Client: The target is a carboxypeptidase regulatory-like domain-containing protein from Pirellulaceae, and the binder is an antibody Fv.

Target sequence: MKNRFLVVLLFGSLLLVGCQGGDTEAVTGTVTLDGTPLPNAEIVFTPEEGGRPGSAITNDSGKYDLRYTVDKPGAPAGKYTVVIRTGTSKLGSDGSEVKVPEVVPAKYNRKTELTAEIIDGRTNQFDFDLKSSN

Starting design: VH: EVQLVQSGAEVKKPGSSVKVSCKASGYDFGSDYISWVRQAPGQGLEWMGEIFPILDTTYYAQKFQGRVTITADESTSTAYMELSSLRSEDTAVYYCARRLQVGLGILYWGQGTLVTVSS VL: NFMLTQPHSVSESPGKTVTISCTRSSGSITTNYVQWYQQRPGSAPTTVIYRDDKRRSGVPDRFSGSIDSSSNSASLTISGLKTEDEADYYCQSYDDSLIEWVFGGGTKLTVL

Folding the sequences together gives this model.
Amino acid sequence: MKNRFLVVLLFGSLLLVGCQGGDTEAVTGTVTLDGTPLPNAEIVFTPEEGGRPGSAITNDSGKYDLRYTVDKPGAPAGKYTVVIRTGTSKLGSDGSEVKVPEVVPAKYNRKTELTAEIIDGRTNQFDFDLKSSN
Amino acid sequence: EVQLVQSGAEVKKPGSSVKVSCKASGYDFGSDYISWVRQAPGQGLEWMGEIFPILDTTYYAQKFQGRVTITADESTSTAYMELSSLRSEDTAVYYCARRLQVGLGILYWGQGTLVTVSS
Amino acid sequence: NFMLTQPHSVSESPGKTVTISCTRSSGSITTNYVQWYQQRPGSAPTTVIYRDDKRRSGVPDRFSGSIDSSSNSASLTISGLKTEDEADYYCQSYDDSLIEWVFGGGTKLTVL
């Protein structure tokens, strides 16, 4: 939980330089809920050893392309805890908050069991076939 | 309506700690980041750190590393910021703030909590 | 590891236009979105611009944000100045190498 403290405290600039050496890996995939594409869902990849998360919003086909920064896709290689949710706040075109109901069970967000390992030099595609029950 | 209501002003001695609370309402508390930003008298805004309550994941500005602890209690929808080893230069207004999405800035601010550090 | 530099103060007459700059010292301004906050004396900040150029609900359309890659800067432009626009203005962006958010030093806008 506080691993990001330790990464920063362990001369985080050295670790960040290693992680920030310009190398992120492209990360893509799909999200379905009960077999149906899940659009407009936030997906967050949080590194288990600390550092900046990668994130994305699924499109109308439930597909996502992870972003590290505005202009850099993907995330560094490593192990990640994954959270998927629809109940995030969105801003509408007029800059006001649009509330979206949460339809993803807690085992994929509040009590997430989802993980992924991003591997340098490999295809990193992670499809999440979520179930609304159990 | 989203509200972030902070605990009241505090007067502290150098070397002690302060813990400021931030009670959130009007949204699903765990779903967004809570950031902490301070402002010394007559000075600019300074980001201290933030928490993603669902994963209890924290991020701290390097300047405060080792002195600041940010926590969240989902059962009460309350975030906390504790700053230890207080010095006079820690006298400031401390804000909690809700950040809606990863990589986006702050969109909702608490009212601020004045912490005065003096002997 | 970068700073966001703003002019300390700007002033202009009612009805005129001001531009407040926010220059990133290293790395590209386009790497992460820029936000702008308004703070009136004695009050908490409020967000006026997010994602470089999007206005929050309730912010008049005379407020606009922009990015200039060639000067490595962001700008907040306020046209048709009103006395109620007198406030401190802060830009903000993200430092992905330090994993922290960075505020500019702030600009005091005086409307004379």
């Amino acid at each position: 939980m506080k691993n990001r403290f330790l990464v920063v405290l362990l001369f985080g600039s050295l670790l960040l330089v290693g992680c920030q050496g310009g190398d992120t890996e492209a990360v893509t995939g799909t999200v379905t809920l009960d077999g149906t594409p899940l659009p407009n869902a936030e997906i967050v990849f949080t590194p288990e050893e600390g550092g900046r998360p990668g994130s994305a919003i699924t499109n109308d086909s439930g597909k996502y392309d992870l972003r590290y920064t505005v202009d850099k896709p993907g995330a560094p290689a490593g192990k990640y805890t994954v959270v998927i949710r629809t109940g995030t706040s969105k801003l509408g075109s007029d800059g006001s908050e649009v509330k979206v109901p949460e339809v993803v069970p807690a085992k994929y967000n509040r009590k997430t069991e989802l993980t992924a390992e991003i591997i340098d030099g490999r295809t990193n595609q992670f499809d999440f076939d979520l179930k609304s029950s159990n | 309506e989203v509200q972030l209501v902070q605990s009241g002003a505090e007067v502290k001695k150098p070397g002690s700690s302060v813990k400021v609370s931030c009670k959130a309402s009007g949204y699903d508390f765990g779903s967004d980041y809570i950031s902490w930003v301070r402002q010394a008298p007559g000075q600019g805004l300074e980001w201290m750190g933030e928490i993603f309550p669902i994963l209890d994941t924290t991020y701290y500005a390097q300047k405060f590393q080792g002195r600041v602890t940010i926590t969240a209690d989902e059962s009460t929808s309350t975030a906390y910021m504790e700053l230890s080893s207080l010095r006079s230069e820690d006298t400031a207004v401390y804000y909690c703030a809700r950040r809606l999405q990863v990589g986006l800035g702050i969109l909702y601010w608490g009212q601020g909590t004045l912490v005065t550090v003096s002997s | 590891n970068f700073m966001l530099t703003q002019p300390h103060s700007v002033s202009e007459s009612p009805g005129k236009t001001v531009t407040i700059s926010c220059t990133r010292s290293s790395g590209s301004i386009t790497t992460n979105y820029v936000q702008w906050y308004q703070q009136r004396p004695g009050s908490a900040p409020t967000t006026v611009i997010y994602r470089d150029d999007k206005r929050r609900s309730g912010v008049p359309d005379r407020f606009s944000g922009s990015i200039d890659s060639s000067s490595n800067s962001a700008s907040l432009t306020i046209s048709g100045l009103k006395t109620e626009d007198e406030a401190d203005y802060y830009c903000q962006s993200y430092d992905d190498s330090l994993i922290e958010w960075v505020f500019g030093g702030g600009t005091k806008l005086t409307v004379l």

Where do they meet?

Consultant: The site includes the target's strand residues Val44, Thr46, Val83 and Arg85, with Arg110 in a loop, and the stretches around Arg52, Val70 and Leu91 to Lys99. All structures and binding effects here are computed, and none is an experimental measurement. Binder residues carry VH or VL, and unlabelled residues are the target's. Numbering runs sequentially along each chain, without an antibody scheme.

Client: Call the best design so far the parent. What does the first trial, VL leucine 98 to aspartate, do?

Consultant: VL Leu98, in CDR-L3, has no lasting contact with the target. Predicted affinity is about the same, so the parent stays. The aspartate finds no partner either, which probably explains why adding a charge matters little.

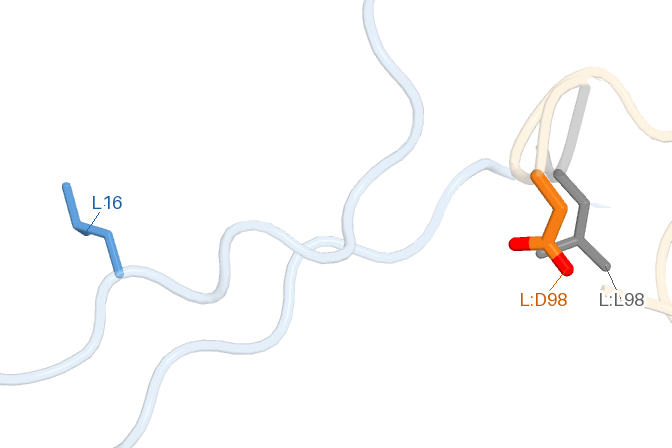
VL leucine 98 to aspartate, with the old side chain gray, the new one orange and target Leu16 blue. Here and below, any dashes link polar atoms that lie close in one sampled model; the text goes by what most predictions agree on, which may be fewer bonds.

Client: And VL tyrosine 50 to glutamine?

Consultant: This framework tyrosine rests against Leu91 and Gly95. The predicted effect is neutral, and the edit is dropped. Glutamine keeps only Leu91. VH Leu100 and VH Leu107 leave that leucine, and VL Arg56 loses its hydrogen bond to the Gly95 backbone, but VL Arg51 now meets Leu91, perhaps compensating.

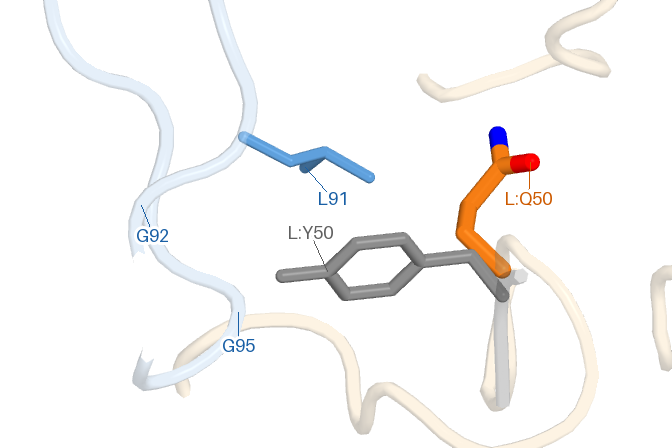
VL tyrosine 50 to glutamine, with target Leu91, Gly92 and Gly95.

Client: What about VL aspartate 52 to tyrosine?

Consultant: VL Asp52, in CDR-L2, has no regular partner on the target. Predicted affinity increases, and this becomes the parent. The tyrosine only grazes Val70. An uncharged ring may suit that hydrophobic neighbor better than a carboxylate, but so faint a contact does not really explain the result.

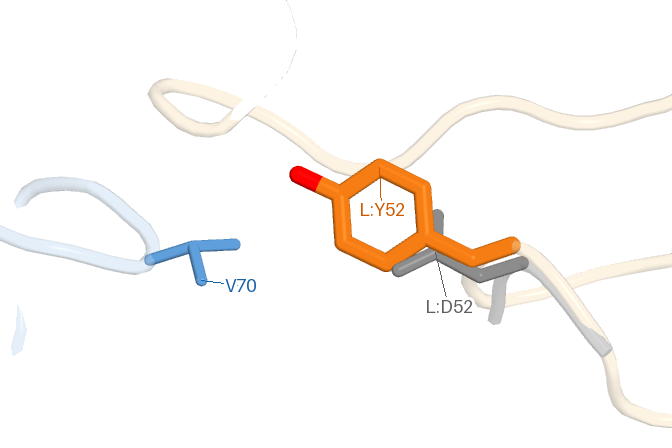
VL aspartate 52 to tyrosine, with target Val70.

Client: How do VL threonine 30 to serine and VL tyrosine 94 to phenylalanine fare together?

Consultant: VL Thr30, in CDR-L1, hydrogen-bonds to Asp71, while VL Tyr94, in CDR-L3, lies against Arg52. The modelled interaction holds level, so neither edit is kept. Serine just brushes Val70 and Asp71, phenylalanine retains Arg52, and VH Leu104 loses Leu91. The threonine's bond and the tyrosine's hydroxyl both look dispensable.

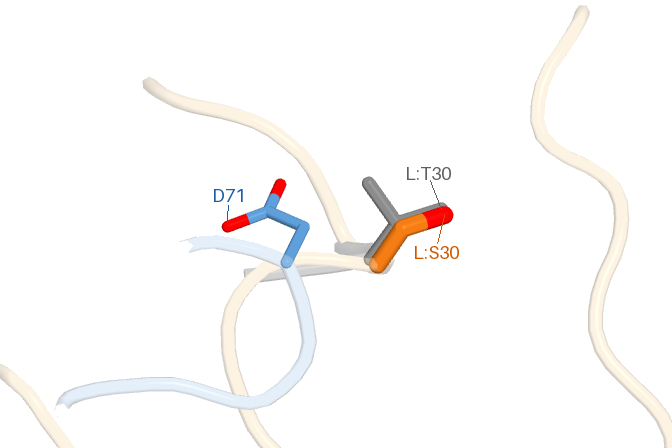
VL threonine 30 to serine, with target Asp71.

Client: What happens with VL serine 57 to valine?

Consultant: This CDR-L2 serine touches Gly95 and Ser96, and its backbone hydrogen-bonds to that of Gly95. There is no clear predicted gain or loss, and the parent stands. Valine preserves those contacts, probably because a backbone bond needs no particular side chain. Elsewhere, packing lapses between VH Tyr108 and Glu97 and between VL Asp96 and Arg52.

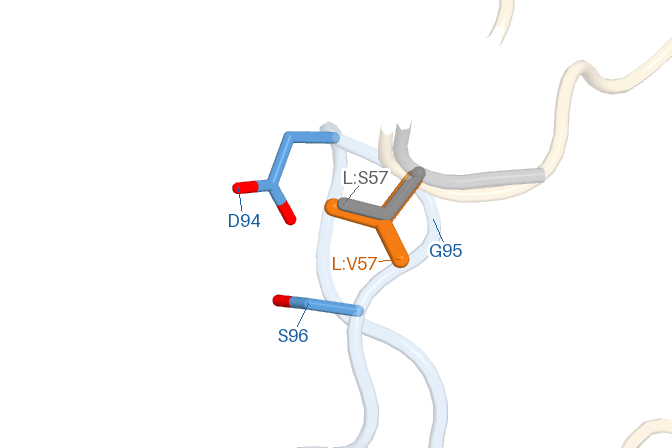
VL serine 57 to valine, with target Asp94, Gly95 and Ser96.

Client: And VH glutamine 101 to glutamate with VL threonine 31 to glutamate?

Consultant: VH Gln101, in CDR-H3, leans on Glu42. VL Thr31, in CDR-L1, touches Thr69 and shares a backbone hydrogen bond with Val70. Predicted affinity hardly moves, and both edits are dropped. VH Glu101 scarcely reaches Glu42, as might be expected of like charges, and VL Glu31 keeps only the backbone bond. New packing by VH Ile54 and VH Val102 may offset contacts lost by VH Tyr59 and VH Leu104.

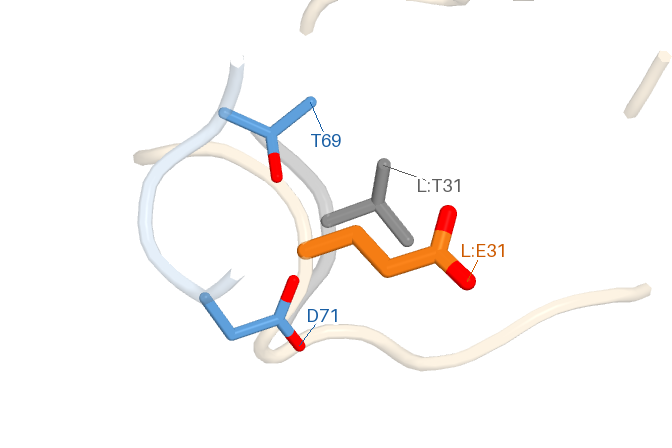
VL threonine 31 to glutamate, with target Thr69 and Asp71.

Client: What does VH phenylalanine 52 to tryptophan do?

Consultant: VH Phe52, in CDR-H2, makes no consistent target contact. The modelled interaction gets stronger, and the edit joins the parent. Tryptophan settles against Val44 and Val83, so its larger ring likely covers hydrophobic strand surface that phenylalanine cannot reach. VH Ile54 also gains Val83 and VH Tyr59 gains packing with Gly51, while VL Asn32 and VL Asp96 lose contacts with Arg52.

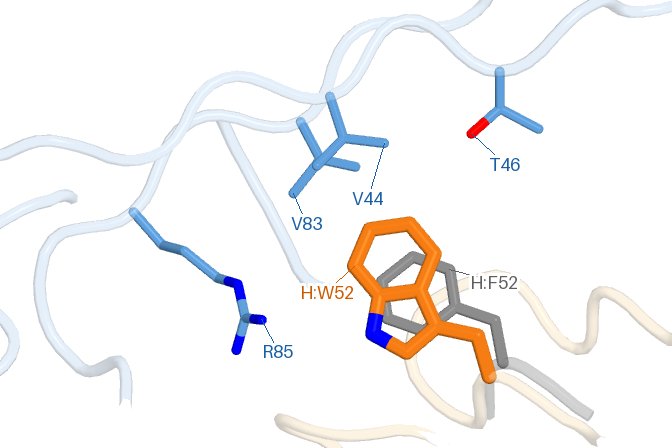
VH phenylalanine 52 to tryptophan, with target Val44, Thr46, Val83 and Arg85.

Client: How about VH isoleucine 54 to tryptophan with VH glycine 103 to arginine?

Consultant: VH Ile54, in CDR-H2, sits against Val83, Arg85 and Arg110. VH Gly103, in CDR-H3, has no stable contact. The pair brings a predicted gain, and both are carried forward.

Tryptophan keeps the isoleucine's partners and adds Asn109. Arginine hydrogen-bonds to Ser55 and the Arg67 backbone and lies along Arg67 and Thr69, while VH Val102 gains Val44, Pro53 and Ser55. A broad ring plausibly suits the target's flat arginine groups, and a long side chain can span a gap, but this trial cannot divide the credit.

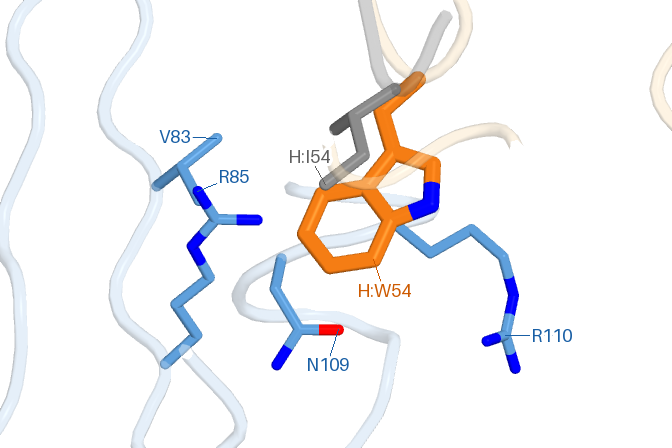
VH isoleucine 54 to tryptophan, with target Val83, Arg85, Asn109 and Arg110.

Client: What about VL serine 57 to arginine?

Consultant: The serine still touches Gly95 and Ser96, with its backbone bond to Gly95. The predicted effect is neutral, so serine stays. Arginine keeps that bond and the Ser96 contact, adds a backbone bond to Asp94 and loses the packing against Gly95. As with valine, the backbone seems to do the work.

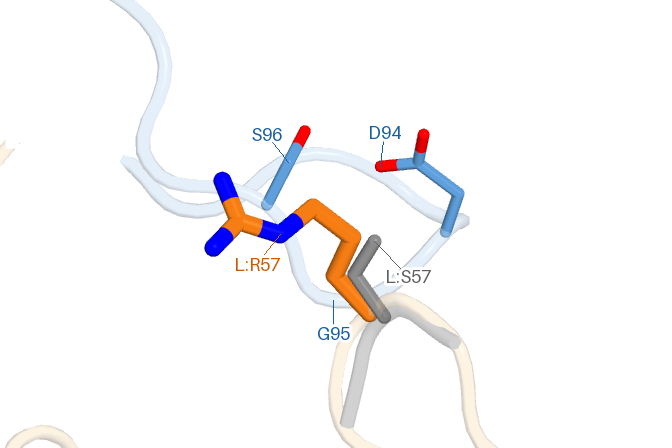
VL serine 57 to arginine, with target Asp94, Gly95 and Ser96.

Client: And VH arginine 103 to glutamine?

Consultant: The arginine bonds to Ser55 and the Arg67 backbone and touches Arg67 and Thr69. Replacing it is expected neither to help nor to hurt, and the parent is retained. Glutamine only skims Arg67, Thr69 and Val70, and VH Val102 trades its partners for Glu42. The arginine's bonds thus appear optional. That points toward VH Trp54 as the source of their joint predicted gain, although this variant does not restore the glycine.

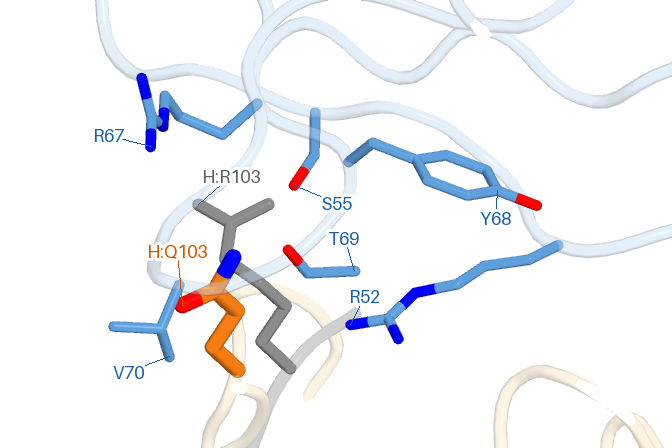
VH arginine 103 to glutamine, with target Ser55, Arg67, Thr69 and Val70.

Client: What comes of VH tyrosine 27 to tryptophan?

Consultant: This CDR-H1 tyrosine makes only glancing contact with Lys99. Predicted affinity is essentially unchanged, and the edit is set aside. Tryptophan's contact is just as faint, suggesting that the extra bulk has little to cover. Elsewhere, VH Arg103 gains a bond to the Ser55 backbone and VH Tyr59 loses packing with Gly51.

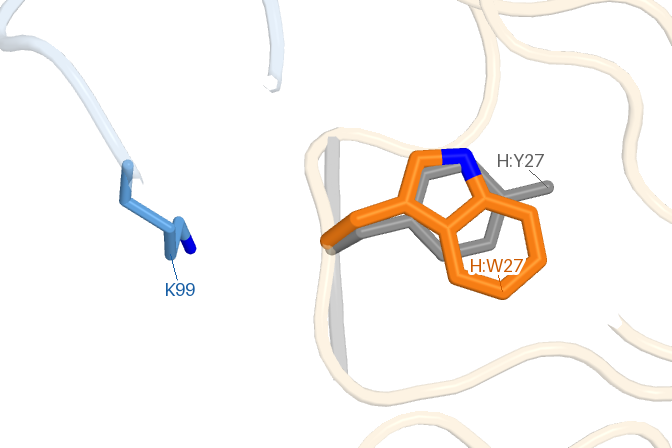
VH tyrosine 27 to tryptophan, with target Lys99.

Client: And VL threonine 31 to histidine?

Consultant: The threonine has its Thr69 contact and backbone bond to Val70. The modelled interaction is about as strong as before, so threonine remains. Histidine keeps both and adds packing and a hydrogen bond with Asp71. That bond may merely replace one to water. The Val70 backbone bond is what threonine, glutamate and histidine all share.

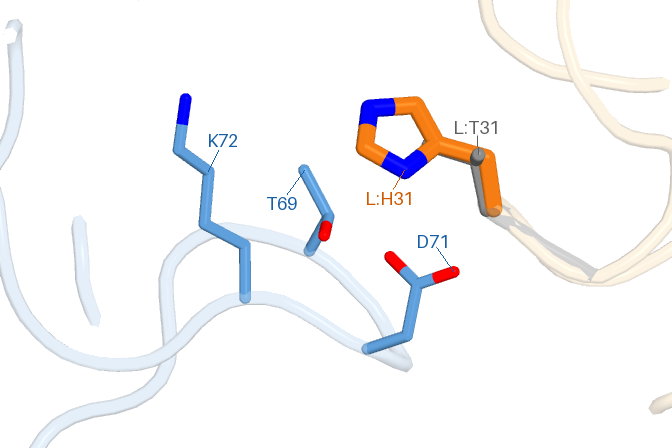
VL threonine 31 to histidine, with target Thr69, Asp71 and Lys72.

Client: How do VH tyrosine 33 to tryptophan and VL aspartate 96 to valine do?

Consultant: VH Tyr33, in CDR-H1, hardly reaches Pro53, and VL Asp96, in CDR-L3, rests on Thr69. Together the edits leave predicted affinity level, and neither is adopted. Tryptophan now presses on Pro53, and valine on Tyr68 and Thr69. VH Gln101 gains Glu42, and VL Tyr94 bonds to Arg52 as VL Ile99 leaves it. The contacts do not explain why the added packing counts for so little.

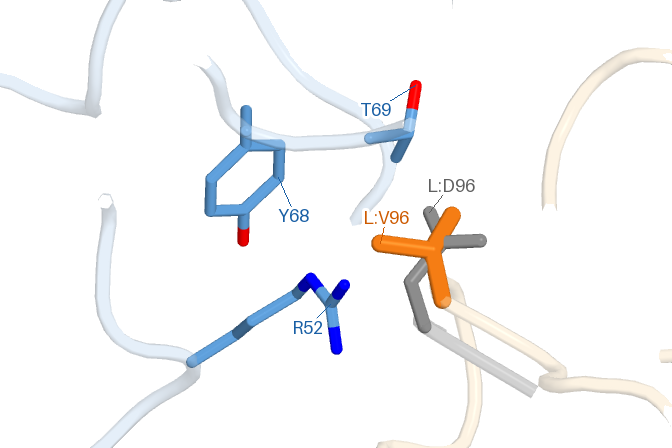
VL aspartate 96 to valine, with target Arg52, Tyr68 and Thr69.

Client: What about VH arginine 103 to tyrosine with VL asparagine 32 to aspartate?

Consultant: VH Arg103 engages Ser55, Arg67 and Thr69, and VL Asn32, in CDR-L1, hydrogen-bonds to Arg52 in this parent. The predicted effect is neutral, and the parent stays. Tyrosine lies against Lys90 and Leu91 instead, aspartate forms a salt bridge with Arg52, and VH Val102 again shifts to Glu42. The edits may each be neutral or may cancel.

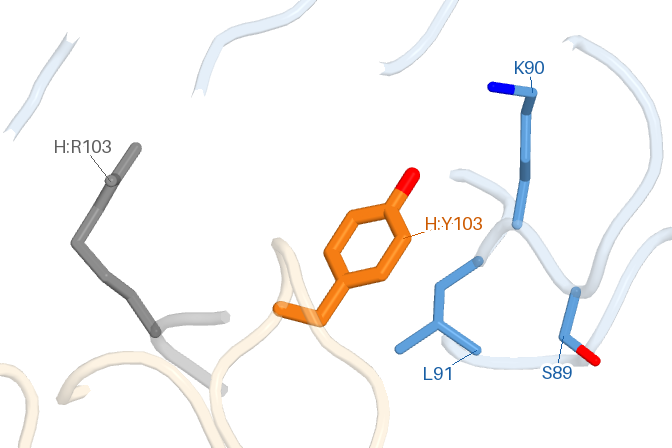
VH arginine 103 to tyrosine, with the old binder laid onto the new pose and target Ser89, Lys90 and Leu91.

Client: Which design is best overall?

Consultant: The one combining VL aspartate 52 to tyrosine, VH phenylalanine 52 to tryptophan, VH isoleucine 54 to tryptophan and VH glycine 103 to arginine. Its predicted gain over the start is large, and its interface is modelled with confidence.

Its sequence: VH: EVQLVQSGAEVKKPGSSVKVSCKASGYDFGSDYISWVRQAPGQGLEWMGEIWPWLDTTYYAQKFQGRVTITADESTSTAYMELSSLRSEDTAVYYCARRLQVRLGILYWGQGTLVTVSS VL: NFMLTQPHSVSESPGKTVTISCTRSSGSITTNYVQWYQQRPGSAPTTVIYRYDKRRSGVPDRFSGSIDSSSNSASLTISGLKTEDEADYYCQSYDDSLIEWVFGGGTKLTVL

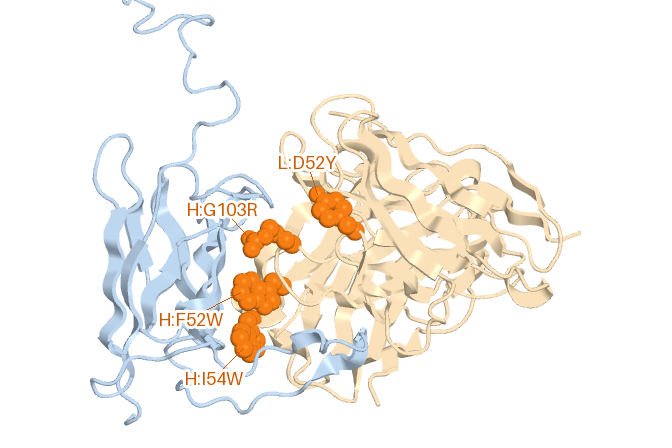
The whole final complex, with the target pale blue, the binder pale orange and side chains that differ from the start as orange spheres.

Client: So what does this target want from a binder?

Consultant: The predictions favor large aromatics in CDR-H2: VH Trp52 over Val44 and Val83, and probably VH Trp54 against Val83, Arg85, Asn109 and Arg110. They also prefer tyrosine to aspartate at VL 52, near Val70. At VH 103, glutamine serves about as well as arginine.

The best model also has VH Asp32 paired with Arg85, VH Arg98 with Glu97, and hydrophobic packing from VH Leu55 on Val83 and VH Leu107 on Leu91, though no edit tests those positions. VL 31 and VL 57 supply backbone bonds to Val70 and Gly95 and tolerate varied side chains.

No edit gives a clear predicted loss, so the main thing to avoid is unproductive change: bulk that still hardly reaches the target, or extra polar bonds to Arg52, Asp71 and Asp94, which come with no predicted gain here.